# Minibinder substitutions against a bacterial iron-only hydrogenase system regulator

Target, the iron-only hydrogenase system regulator (possibly one domain of it): MDLRIAIVGIIVEDIKVSDKVNEVLHEYSQYIEGRMGLPKVDENVNVISIVMKAPQDEISAMTGKIGMIENVNCKAVYSRA

Starting binder: MRFLMDESSLTEEQKEAYLRFREAFLEAAKEKGIYEPLKDNLILVLRGNVLVVYISRKVDSKVGGKAMSIIEEKIAEVKGAGVIQILVEVPNQ

A model of the two together, with the target as the first chain:
Amino acid sequence: MDLRIAIVGIIVEDIKVSDKVNEVLHEYSQYIEGRMGLPKVDENVNVISIVMKAPQDEISAMTGKIGMIENVNCKAVYSRA
Amino acid sequence: MRFLMDESSLTEEQKEAYLRFREAFLEAAKEKGIYEPLKDNLILVLRGNVLVVYISRKVDSKVGGKAMSIIEEKIAEVKGAGVIQILVEVPNQ
């Protein structure tokens, strides 16, 4: 099984859902190589940037869980290799 | 739980804002009932305008998530002072 590298961008547009987002991120912490957060880049907007190294299924599972949260936009950019 | 700073990289305004952040975080963590599981599992370091966060992976996901959310909320309260603009988490603990 091959590990993929991905950059995952997360825009949280309702601080009430931050606990849900951060719970998922902690659940997947073994796959997270690094994380940068900019809280309150605008009123009620937090930005999180993540580098993952994980099997494709795990990256898809995490992004899927986060993407289902109301008022959260989550997109992954994968390495070509 | 440790709150550290690289004082040579900080203005007096940033140092004061960090101490207020520390107080607000500790109060919120106790109120939310997550202080004890974090006591030996959380290290925060302020260097320049960056807060570096170390939370042990062995912390329960709900506790770890709440900790990050409180950090985000309380750091945002001091962001206007130019103290902390980037939150960095290093998950390998």

All structures and outcomes here were predicted by computation, and none was measured.

## Mutant 1: R57Q, E72I, I75V

The predicted affinity with R57Q, E72I and I75V fell far below that of the starting binder. Originally, loop residue R57 lay against target S29 and Q30. On binder helix 3, E72 hydrogen-bonded to target N22 and formed a salt bridge with target R35, while I75 rested on target P39. The mutant could not be placed reliably on the target. Isoleucine cannot make glutamate's polar bonds, a plausible cause, although the substitutions were not separated.

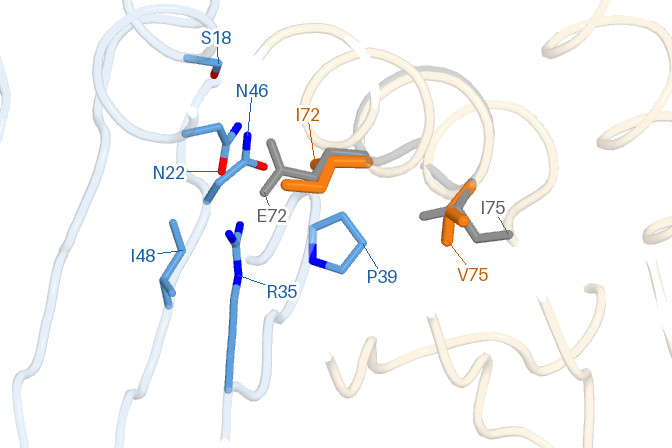
E72I and I75V near target N22, R35 and P39, with old side chains in gray, new ones in orange and target residues in blue. Throughout, dashed lines are the polar contacts of just the one model drawn; the text follows the consensus of the predictions, so the two can differ.

## Mutant 2: E72D

The E72D variant was predicted to bind far less strongly than the current lead, still the starting binder. No dependable complex emerged. Aspartate keeps the negative charge but is one carbon shorter, suggesting that the carboxylate needed glutamate's reach to meet its partners on the target.

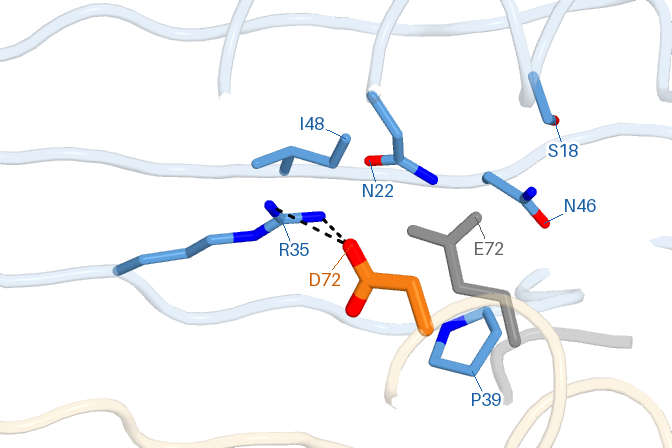
E72D with target N22, R35 and N46.

## Mutant 3: G64I, E72F, V88Y

With G64I, E72F and V88Y, the modelled association was much weaker than in the current lead. G64 in helix 3 had only grazed target H26, as had V88 in strand 4 with target R35. The mutant's binding position was uncertain. Added bulk or the loss of the E72 carboxylate could have been responsible.

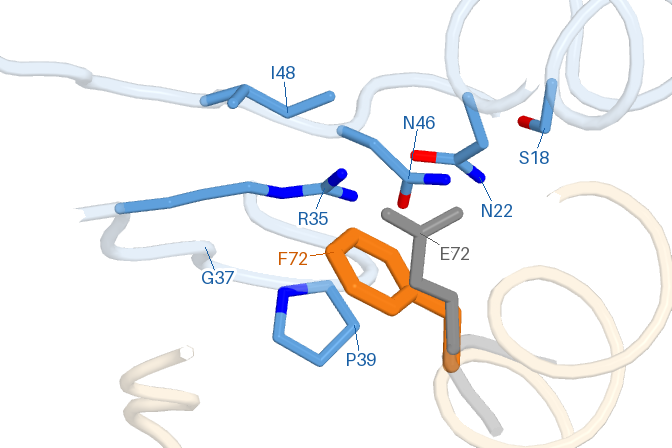
E72F with target N22, R35, G37 and P39.

## Mutant 4: S61N, M68D, I75Y

Following S61N, M68D and I75Y, the predicted complex was far less stable. These helix 3 positions had rested against the target, S61 on H26, M68 on N22 and R35, and I75 on P39. No trustworthy arrangement replaced those contacts. Burying a charge where methionine had been may have been costly, but the other substitutions could also have contributed.

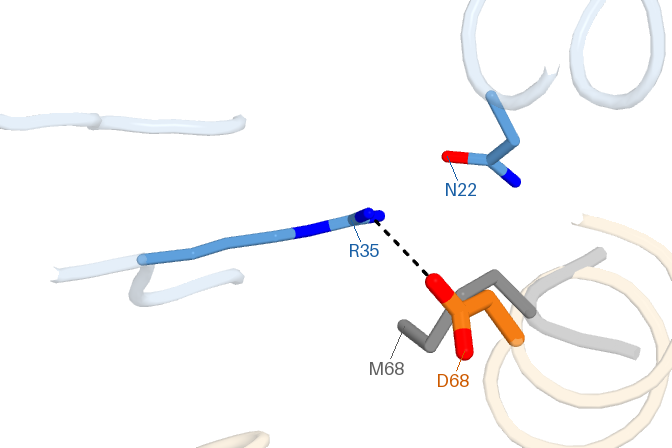
M68D with target N22 and R35.

## Mutant 5: I86L

The computed affinity conferred by I86L trailed that of the current lead by a wide margin. I86, in strand 4, had lightly brushed target M36 and G37, and the leucine mutant found no reliable placement. Such faint contacts did not explain the loss, though isoleucine's branching next to the backbone generally suits strands better.

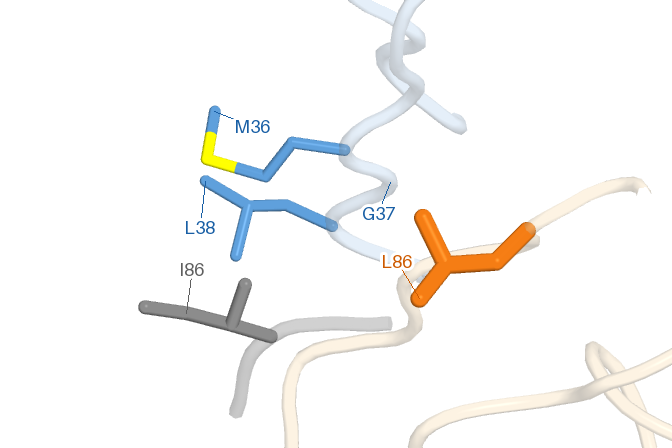
I86L laid onto the earlier design's pose, with target M36, G37 and L38.

## Mutant 6: M68N, S69H, I86H

The M68N, S69H and I86H variant was expected to bind much more weakly. In the current lead, S69 on helix 3 nestled against target S18 and D19, hydrogen-bonding to their backbone and to the D19 and N22 side chains. The mutant's docking was unresolved. Histidine may have been too large for that site, although hydrophobic side chains at 68 and 86 were lost too.

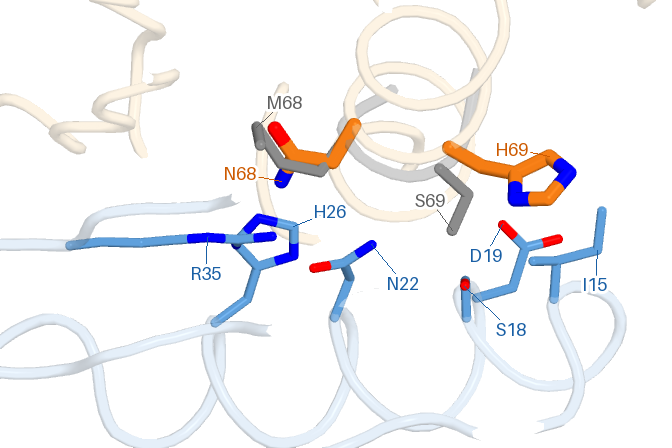
S69H and M68N with target S18, D19, N22 and R35.

## Mutant 7: S56D, K62E, L87E

With S56D, K62E and L87E, the predicted association was about as strong as in the current lead. Loop position 56 stayed in marginal contact with target H26. On helix 3, K62 had leaned on target E23, which glutamate only skimmed. On strand 4, L87 had brushed target R35 and M36, and E87 brushed only R35. These positions seemed peripheral enough to accept negative charge. The substitutions were not kept.

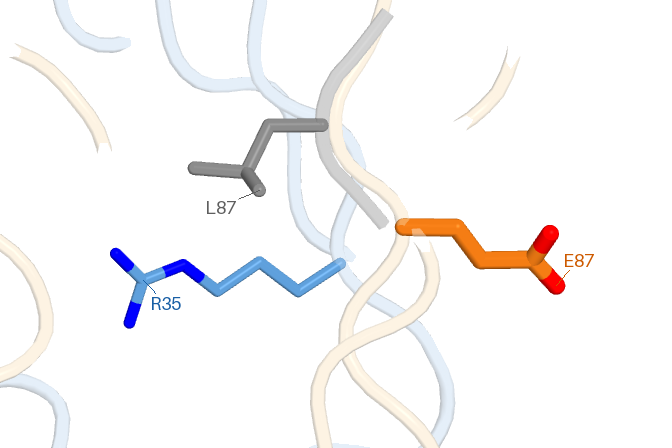
L87E near target R35, with the old binder laid onto the new pose.

## Mutant 8: K62Y

Following K62Y, the modelled complex was about equally stable. Tyrosine made only glancing contact with target E23, where lysine had sat closely. As with K62E, removing the positive charge cost little, implying that it contributed little here. K62 was retained.

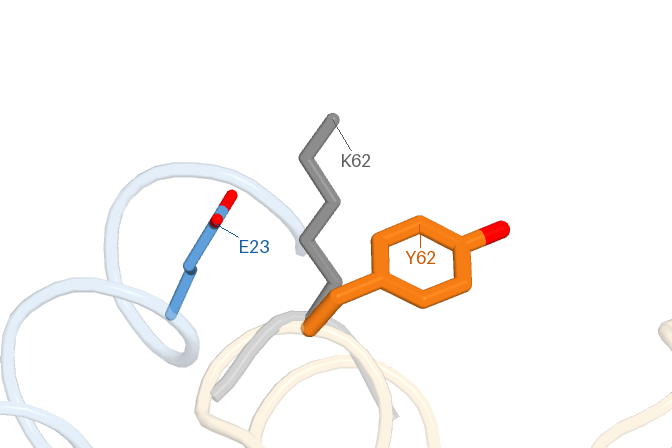
K62Y beside target E23.

## Mutant 9: K66R, E72Y, V88A

The predicted affinity with K66R, E72Y and V88A lay far below that of the current lead, despite new contacts. On helix 3, R66 turned a faint contact with target D19 into a salt bridge. Y72 hydrogen-bonded to the backbone of target G37 and lay against G37, P39 and N46. A88 paired its backbone with target R35, and binder L87 met target M36. However, the E72 bonds to target N22 and R35 vanished, and binder S69 loosened from target S18 and D19. Those losses apparently outweighed the gains.

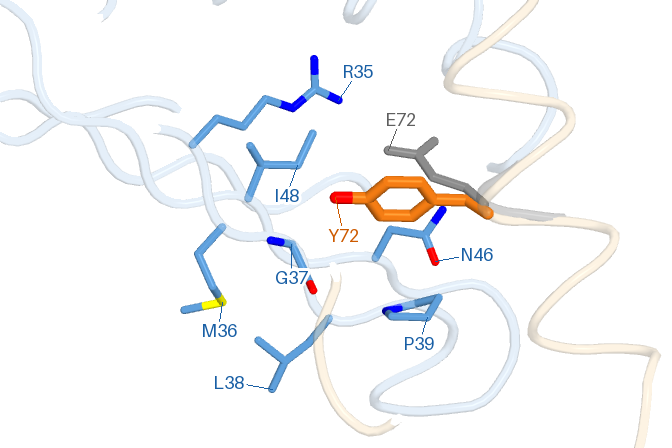
E72Y with target R35, G37, P39 and N46.

## Mutant 10: R57A

The R57A variant was predicted to bind more strongly and became the current lead. Arginine had lain against target S29 and Q30, whereas alanine only grazed H26 and S29. Elsewhere, binder L87 settled onto target M36. The smaller side chain may have let this version of the binder seat better, although the local contacts did not show why.

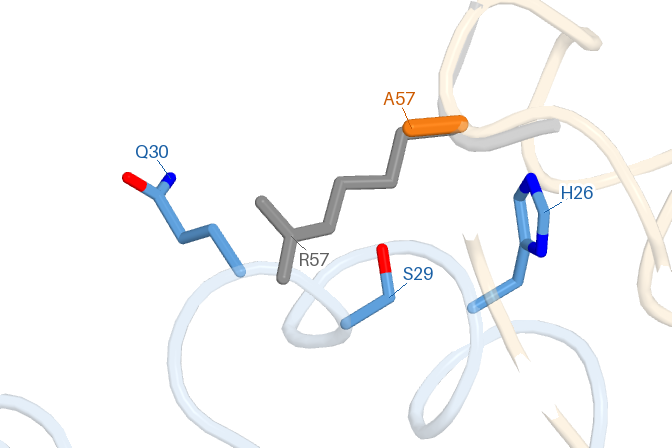
R57A with target H26, S29 and Q30.

## Mutant 11: M68L

In the M68L variant, the predicted association was stronger than in the current lead, and the substitution was carried forward with R57A. Leucine sat against target N22 as methionine had. It is similarly hydrophobic but less flexible, so it may have filled the space at a lower cost in ordering. The salt bridge between binder E72 and target R35 disappeared, suggesting that it was dispensable.

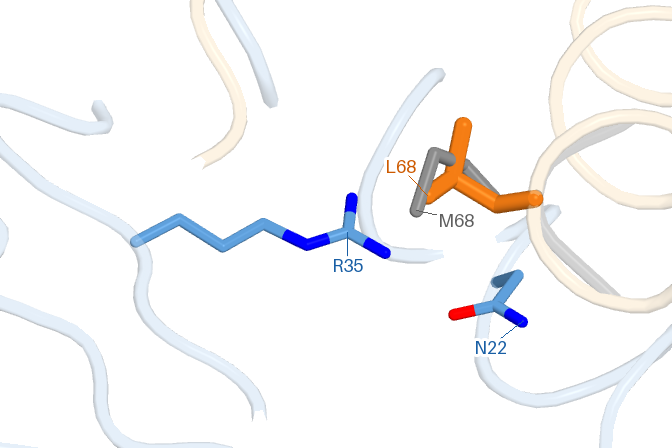
M68L with target N22 and R35.

## Mutant 12: I86Y

Following I86Y, the computed complex was far less stable. In the current lead, I86 paired its backbone with target G37 and rested on P39. Tyrosine kept both, added a hydrogen bond to target R35 and lay against R35 and G37. Binder E72 regained its salt bridge, and both it and I75 closed on target P39. But binder K66 lost its salt bridge to target D19, and S69 slackened against target S18 and D19. As leucine had also fared badly, the site probably depended on isoleucine's particular shape.

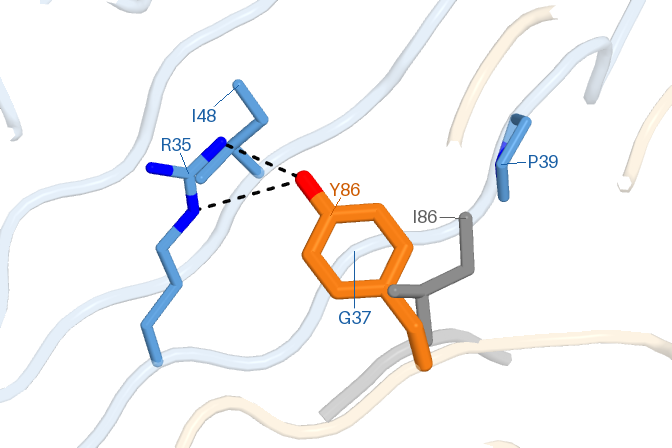
I86Y with target R35, G37, P39 and I48.

## Mutant 13: K79L

The expected affinity conferred by K79L trailed far behind that of the current lead. Neither side chain at this helix 3 position touched the target consistently, so direct contacts offered no explanation. Elsewhere, binder I86 lost its hold on target G37 and P39, and L87 left target M36, although the E72 salt bridge returned. The substitution may have indirectly disturbed the pairing of binder and target strands.

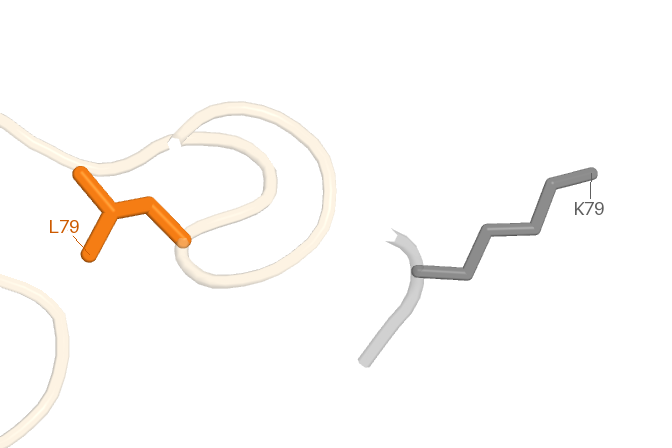
K79L, with the old binder laid onto the new pose and no target residue close enough to draw.

## Mutant 14: D60E

The D60E variant was predicted to bind less strongly than the current lead. Both acidic side chains at this loop position made only marginal contact with target H26, and binder L68 gained contact with target R35. These contacts did not account for the decline.

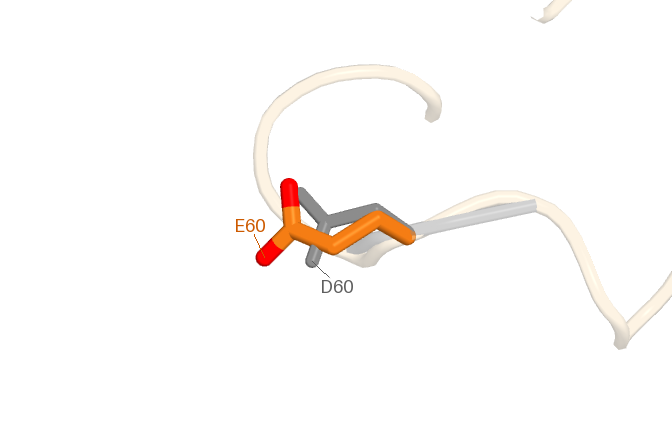
D60E, with no target residue close enough to draw.

## Mutant 15: A57R, S69T, Q85R

With A57R, S69T and Q85R, the modelled association was weaker than in the current lead. The restored arginine reached target Q30, and T69 preserved serine's bonds to target S18, D19 and N22. On strand 4, Q85 had covered target M36 and L38, but R85 kept only M36. Binder L68 gained target R35, while binder K66 lost its salt bridge to target D19. No single substitution could be blamed.

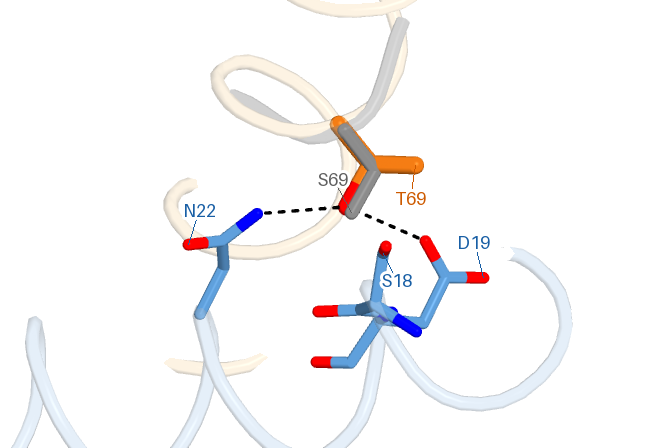
S69T with target S18, D19 and N22.

## Mutant 16: G64A, S69T, I75V

Following G64A, S69T and I75V, the predicted complex was more stable, and this mutant became the current lead. A64 pressed against target H26, which glycine had only grazed. T69 kept serine's hydrogen bonds, and V75 rested on target P39, from which isoleucine had drifted. Binder S61 lost contact with target E27, and the K66 salt bridge to target D19 was lost too. Closer packing and alanine's preference for helices may have helped, but the gain belonged to the set as a whole.

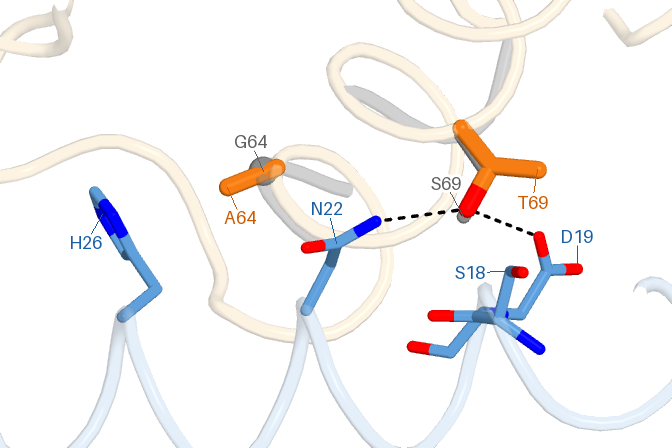
S69T and G64A with target S18, D19, N22 and H26.

## Mutant 17: A57R

The computed affinity conferred by A57R roughly equalled that of the current lead. Unlike alanine, arginine lay against target Q30 and made a backbone hydrogen bond to target H26, while binder S56 lost its own bond to H26. This exchange may have balanced out, and alanine's earlier advantage evidently depended on the surrounding sequence. A57 was kept.

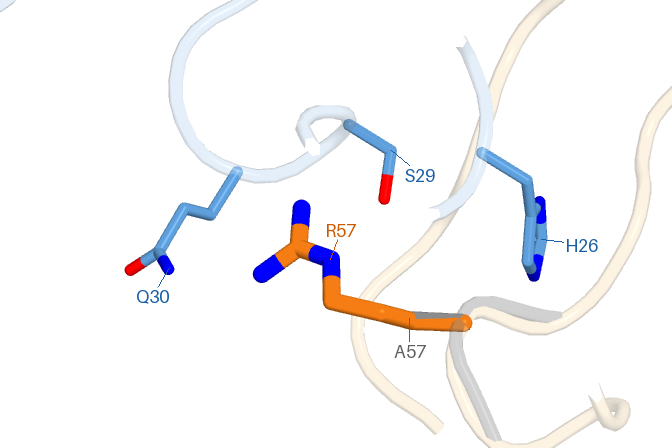
A57R with target H26, S29 and Q30.

## Mutant 18: D60E

The D60E variant was expected to bind about as strongly as the current lead. Neither aspartate nor glutamate now held a lasting contact with the target, which fitted the neutral result but left the earlier decline unexplained. D60 was retained.

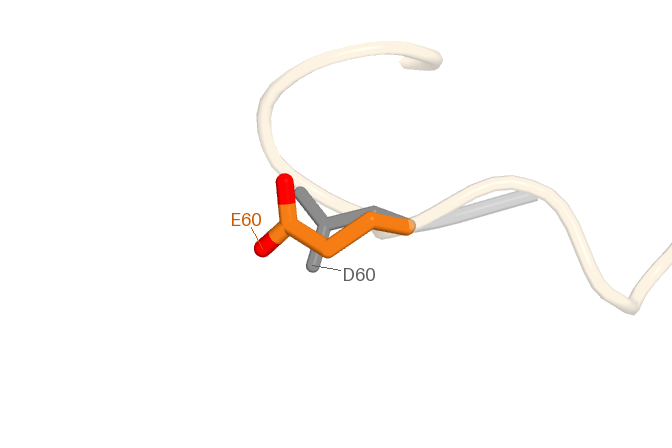
D60E, with no target residue near enough to be shown.

## The resulting design

Mutant 16 was the best overall. It carried R57A, G64A, M68L, S69T and I75V, and was predicted to bind far more strongly than the starting binder, with a confidently modelled interface.

Final binder: MRFLMDESSLTEEQKEAYLRFREAFLEAAKEKGIYEPLKDNLILVLRGNVLVVYISAKVDSKVAGKALTIIEEKVAEVKGAGVIQILVEVPNQ

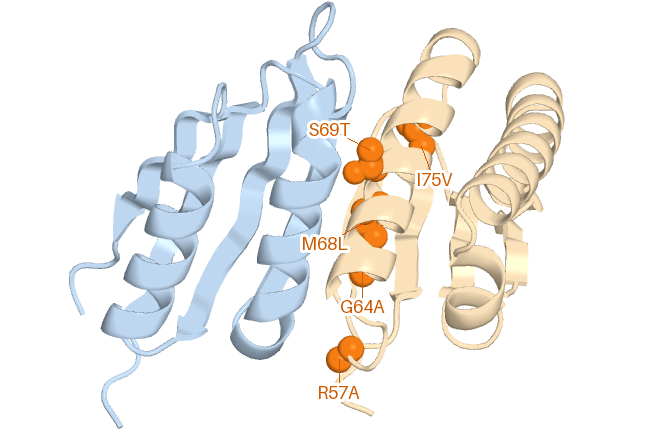
The whole final complex, with the target in pale blue, the binder in pale orange and side chains that differ from the start as orange spheres.

## What the predictions favored

Against the target helix, the predictions favored glutamate at binder position 72, which finally hydrogen-bonded to target N22 and N46. Every mutant replacing it fared far worse, even with aspartate alone. Position 69 suited a small hydroxyl side chain, serine or threonine, bonded to target S18, D19 and N22, while 68 suited a hydrophobic one, preferably leucine. Target H26 was surrounded by binder I55, S61 and A64 and the backbone of S56 and V59.

Along the target strand, the models favored backbone pairing of binder I86 with target G37 and binder V88 with target R35, supported by binder Q85 on target L38 and L87 on M36. Isoleucine was preferred at 86, and a compact valine at 75 fitted against target P39. K79, which finally bonded to the backbone of target P39 and K40, was best left alone. Position 62 was tolerant, and alanine at 57 matched or bettered arginine.

The predictions argued against replacing E72, I86 or K79 and, less certainly, against polar residues at 68 or bulk at 69. Extra salt bridges and aromatic contacts did not compensate when binder position 69 loosened from the target helix.